Mutations in a nanobody designed against bacterial 3-oxoacyl-[acyl-carrier-protein] reductase

The target reductase has the sequence: MFNLDGRVALVTGGSRGIGKAVVEGLARAGAKVAFVYRSSKEAADAMVSELAEQNFETFAIQGDVSSKDDAERIVAEVVEKWERIDILVNNAGIIKDGLLATMEKEDWQAVIDTNLTGVYNFAQSVMRQMMSQRYGRIISVSSVAAEFGNQGQVNYAASKGGIQGLTRCLATEVGRRNITVNAVAPGFIETDMTVAVRNAAEGEIKKRISVRRLGKPEDIANAVVFLASEEAGYVTGHVLTVDGGLTLGGF

The starting nanobody has the sequence: EVQLVESGGGLVQPGGSLTLSCAASGFTVGSATMAWYRQAPGKKRELVAGVLPLDILFYMDSVKGRFTISRDNAKNSVYLQMNSLRAEDTAVYYCAAYLPGSDSPEYWGQGTLVTVSS

The site spans target loops (R16, G93 to L99, F148 to Q153, F188 to T194) and helical surface, including much of A196 to R208 and L246. Numbering is sequential along each chain, not by antibody convention. All structures and binding changes are computed rather than measured. Each nanobody mutant is compared with the baseline, the best design so far. Initially this is the starting nanobody, which cannot be placed reliably on the target.

The G101Q mutant is predicted to bind more strongly than the baseline. A defined pose emerges, with the backbone of Q101 in CDR3 hydrogen-bonding to target R16. Replacing flexible glycine may help settle the loop. The mutation is kept.

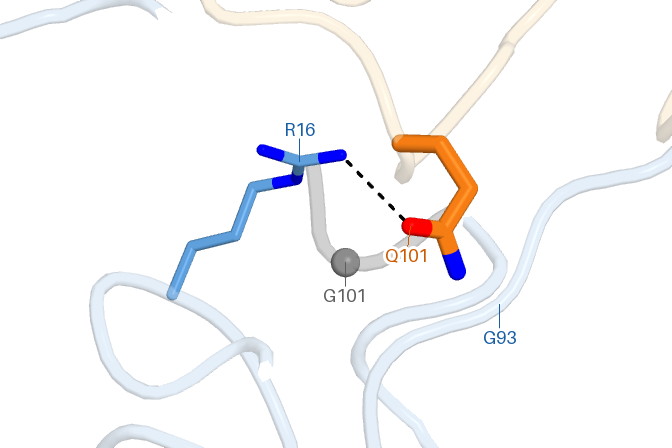
G101Q near target R16 and G93, with the old binder laid onto the new pose (old side chain gray, new orange, target blue). Only one of the repeated predictions is pictured each time, with dashes for its possible hydrogen bonds; the text counts only contacts that most of the models share.

The predicted consequence of L52I+I56L is weakened binding. In the baseline's CDR2, L52 rests against target M193, A201 and I205, and I56 against target E204 and R208. The mutant has no reliable pose and is dropped. Since both mutations only rearrange side-chain branching, shape appears to matter beyond hydrophobicity.

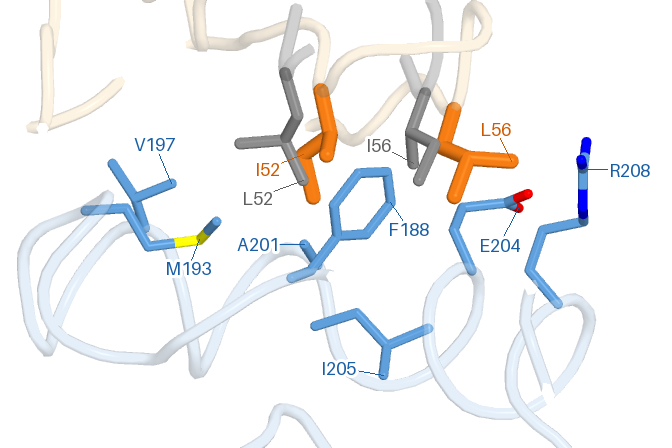
L52I+I56L beside target M193, A201, E204, I205 and R208.

In the model, L52I+I56H is strongly unfavorable to binding. The same CDR2 packing gives way to an uncertain placement, and the baseline stands. This mutant differs from the previous one only at position 56, suggesting that polar histidine suits it less than leucine does.

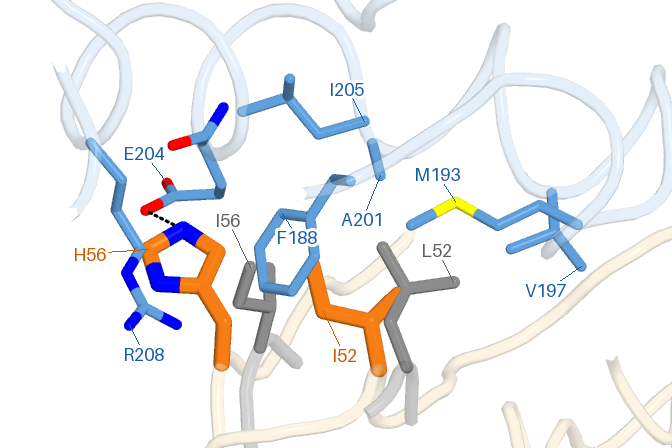
L52I+I56H beside target M193, A201, E204, I205 and R208.

I56F alone seems to hurt predicted binding. Isoleucine lies against target E204 and R208, whereas the phenylalanine mutant cannot be positioned with confidence. The ring may be poorly accommodated in the nanobody as it currently stands, so I56 remains.

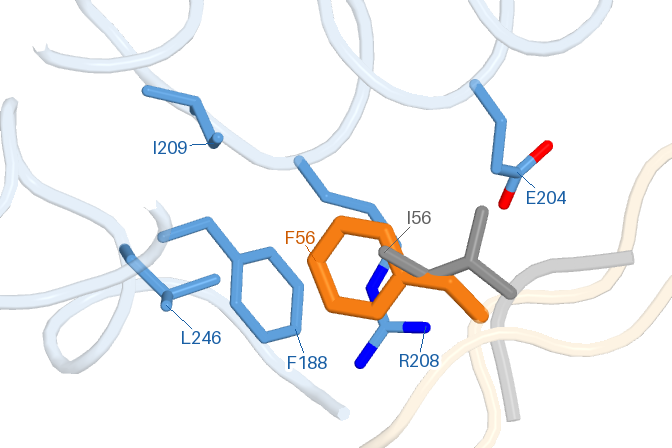
I56F among target F188, E204, R208, I209 and L246.

The T28N+L54W mutant is expected to bind about as strongly as the baseline. In CDR1, T28 only grazes target D97 and G98, while N28 contacts target D97 and G152 and hydrogen-bonds to the Q151 backbone. In CDR2, W54 trades target L246 for F188, retaining contact with F148 and a backbone hydrogen bond to R208. The added contacts bring no evident benefit, and neither mutation is adopted.

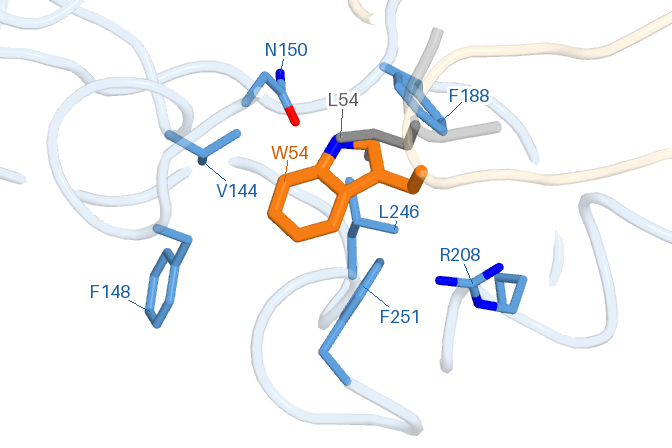
L54W near target F148, F188, R208 and L246.

The computed consequence of T28N+F58L is greatly weakened binding. F58 in CDR2 covers target V197, A200 and A201, a nonpolar helical patch suited to a broad ring. The mutant lacks a dependable pose and is discarded. Because T28N is tolerated alongside L54W, suspicion falls on F58L, although it is not tested alone.

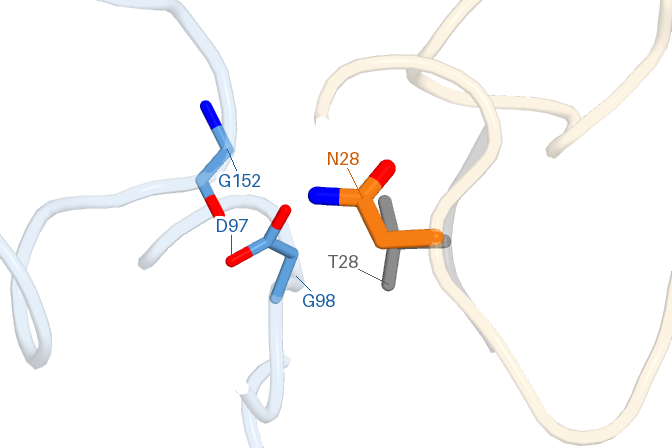
T28N near target D97, G98 and G152, with the mutant laid onto the earlier pose.

Placed in the baseline, F27R+T28H is predicted to favor binding. Where threonine only brushes the target, H28 lies against target D97, G98, L99 and G152 and forms a backbone-to-backbone hydrogen bond with D97. Binder F27 has no persistent contact, and R27 brings a like charge near target K96. The closer fit at position 28 plausibly outweighs that repulsion, but the effects are not separated. Both mutations carry forward.

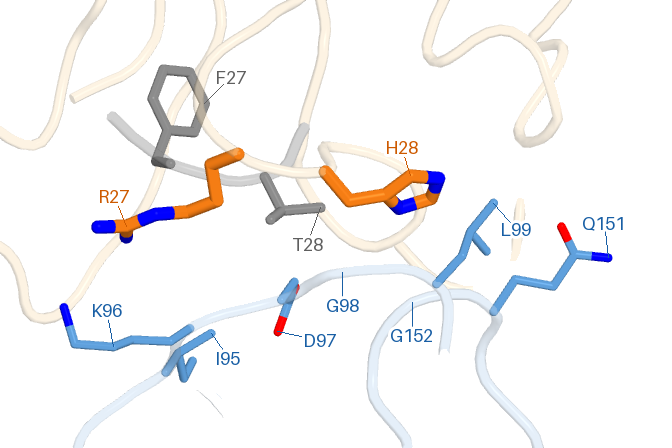
F27R+T28H beside target K96, D97, G98, L99 and G152.

H28T+L52F seems to hurt modelled binding severely. It removes the histidine from the target's D97 loop and enlarges the binder residue facing target M193, A201 and I205. No trustworthy pose remains, and either mutation could be responsible. The baseline is unchanged.

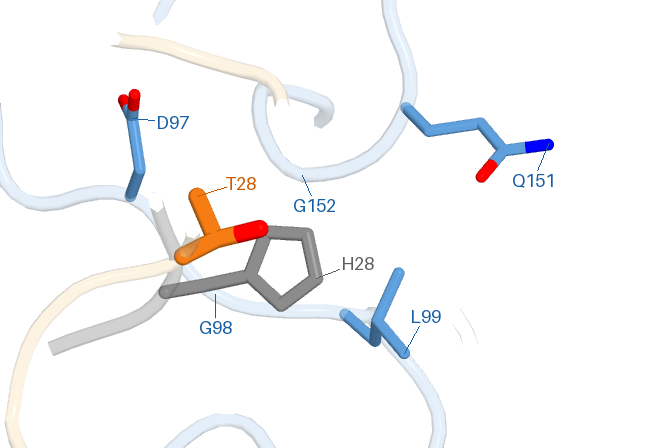
H28T near target D97, G98, L99 and G152, with the mutant laid onto the earlier pose.

The L52Y+I56K mutant is predicted to bind far less strongly than the baseline. Tyrosine adds bulk and a hydroxyl where leucine meets nonpolar target M193, A201 and I205. Lysine adds a charge that target E204 could attract but R208 could repel. Without a reliable pose these explanations stay tentative, and the pair is dropped.

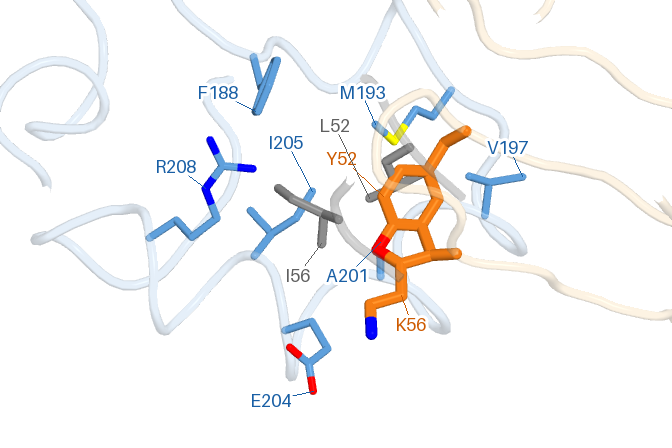
L52Y+I56K beside target M193, A201, E204, I205 and R208.

The predicted consequence of G30S+P53Y is strengthened binding. In CDR1, G30 scarcely reaches target Q151, whereas S30 hydrogen-bonds to its backbone and to target D97. In CDR2, Y53 keeps proline's contact with target F188, adds N150 and hydrogen-bonds to Q153. Binder S31 gains a backbone bond to target D97, while H28 loses its own, along with packing against target L99 and G152. The new hydroxyls probably suit these polar loops, and both mutations are retained.

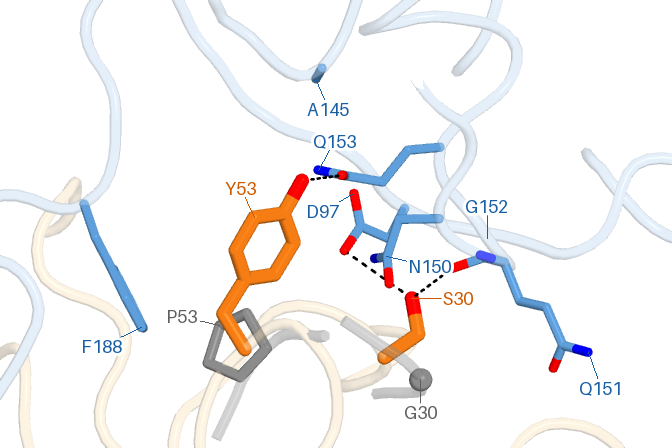
G30S+P53Y among target D97, N150, Q151, Q153 and F188.

In the model, L54V+F58Y is highly unfavorable to binding. Binder L54 contacts target F148 and L246 and bonds through its backbone to R208, an arrangement that shorter valine may not sustain. Y58 would bring a hydroxyl to nonpolar target V197, A200 and A201. The mutant's placement is uncertain, and it is set aside.

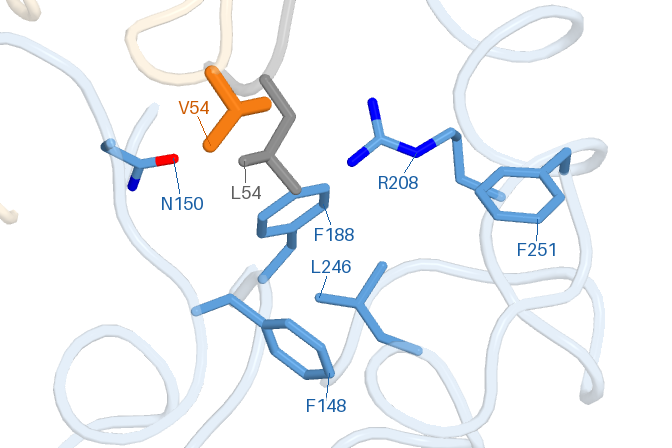
L54V near target F148, R208 and L246.

I56F+P105R seems to help predicted binding. Binder I56 now contacts target F188, E204 and R208, and F56 extends this to I205, I209 and L246. Neighboring contacts shift, with binder L52 exchanging target I205 for A201. Position 105 in CDR3 has no persistent contact before or after. Since I56F alone was unfavorable earlier, either the intervening mutations help accommodate the ring or R105 contributes indirectly. Both mutations enter the baseline.

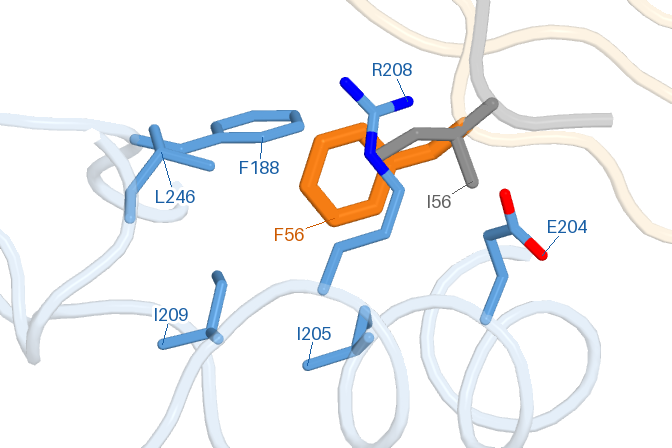
I56F among target F188, E204, I205, R208, I209 and L246.

The S30L+S31L mutant is expected to bind much less strongly than the baseline. Both serines hydrogen-bond to target D97, and S30 also to the target Q151 backbone. The leucines offer only packing, L30 against target G98 and L31 against target D97 and Q153. Depriving a carboxylate of polar partners is probably costly, and the serines stay.

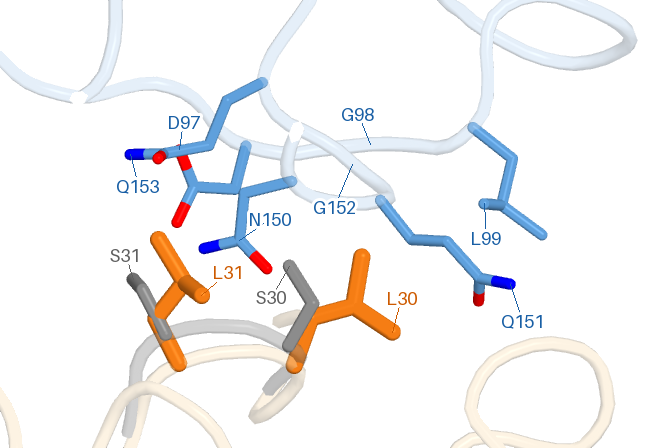
S30L+S31L beside target D97, G98, Q151 and Q153.

The modelled consequence of F56G+D103A is sharply weakened binding. Glycine gives up the ring's broad packing and merely skims target E204 and R208. In CDR3, alanine removes the salt bridge from D103 to target R16. Either loss could explain the decline, which new packing by binder Y98 does not offset. Neither mutation is kept.

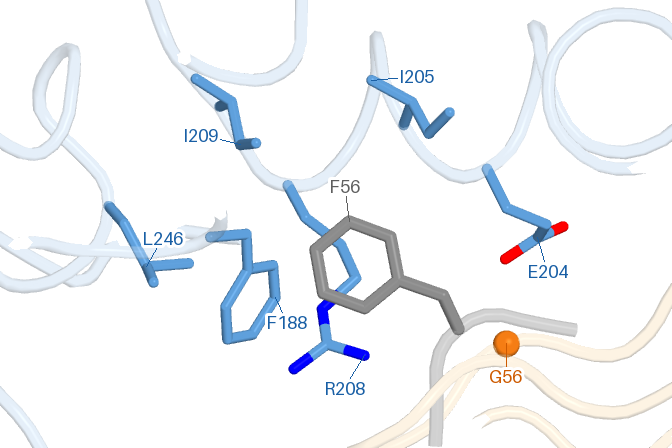
F56G among target F188, E204, I205, R208, I209 and L246.

Introduced into the baseline, F58L+Y98D is predicted to be very unfavorable. L58 retains target A201 but loses V197 and A200, consistent with leucine covering the patch less fully. In CDR3, D98 replaces tyrosine's packing against target T194 with a hydrogen bond to its backbone. Binder L54 also loses its bond to target R208. The pair is rejected.

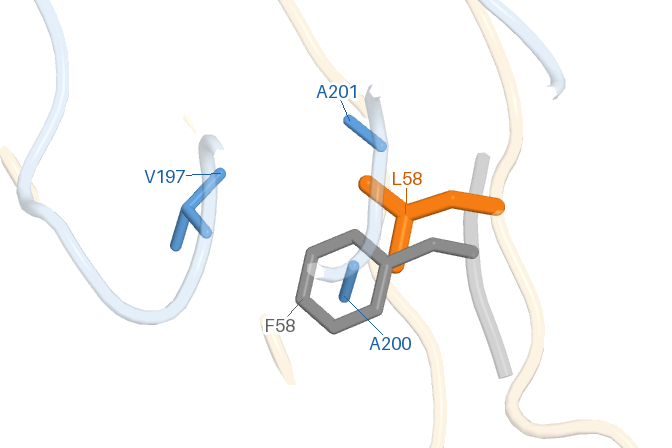
F58L beside target V197, A200 and A201.

F58Y+Q101D seems to hurt computed binding greatly. Y58 loses target V197. Binder Q101 by now hydrogen-bonds to the backbones of target G93 and I95, contacts I94 and bonds through its own backbone to D192. Of these, D101 keeps only the I95 bond, adding a backbone bond to target R16. Aspartate's shorter reach and lack of a side-chain donor may contribute. The baseline is retained.

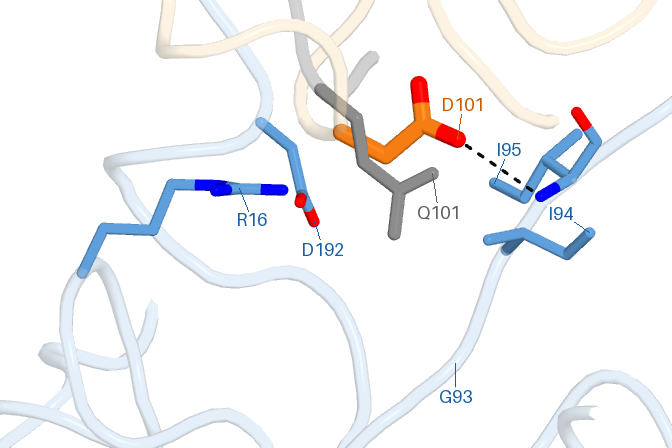
Q101D near target R16, G93, I94, I95 and D192.

The best design overall is F27R+T28H+G30S+P53Y+I56F+G101Q+P105R. It is predicted to bind far better than the start, with moderate confidence in its interface.

Its sequence is: EVQLVESGGGLVQPGGSLTLSCAASGRHVSSATMAWYRQAPGKKRELVAGVLYLDFLFYMDSVKGRFTISRDNAKNSVYLQMNSLRAEDTAVYYCAAYLPQSDSREYWGQGTLVTVSS

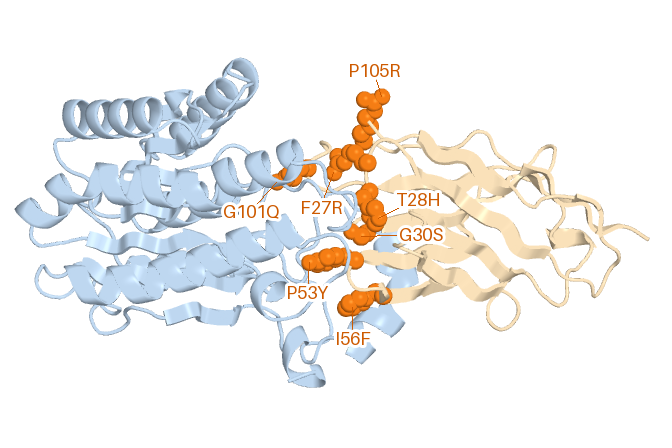
The final complex, with the target pale blue, the binder pale orange and side chains that differ from the start as orange spheres.

The predictions favor a hydrophobic CDR2 flanked by polar contacts. Binder L52 meets target F188, M193 and A201, L54 meets target F148, and F58 covers target V197, A200 and A201. Position 56 favors a substantial nonpolar side chain, with phenylalanine preferred only in the later sequence context. Around this core, the model favors small hydroxyl groups at 30 and 31 for target D97, tyrosine at 53 for target F188 and Q153, glutamine at 101 for the target G93 and I95 backbones, and an acid at 103 for target R16.

The predictions argue against replacing L52 or F58, placing glycine or polar residues at 56, making 30 and 31 hydrophobic, or introducing aspartate at 98 or 101. Most of these preferences rest on paired mutations, so their assignment to single positions remains an inference.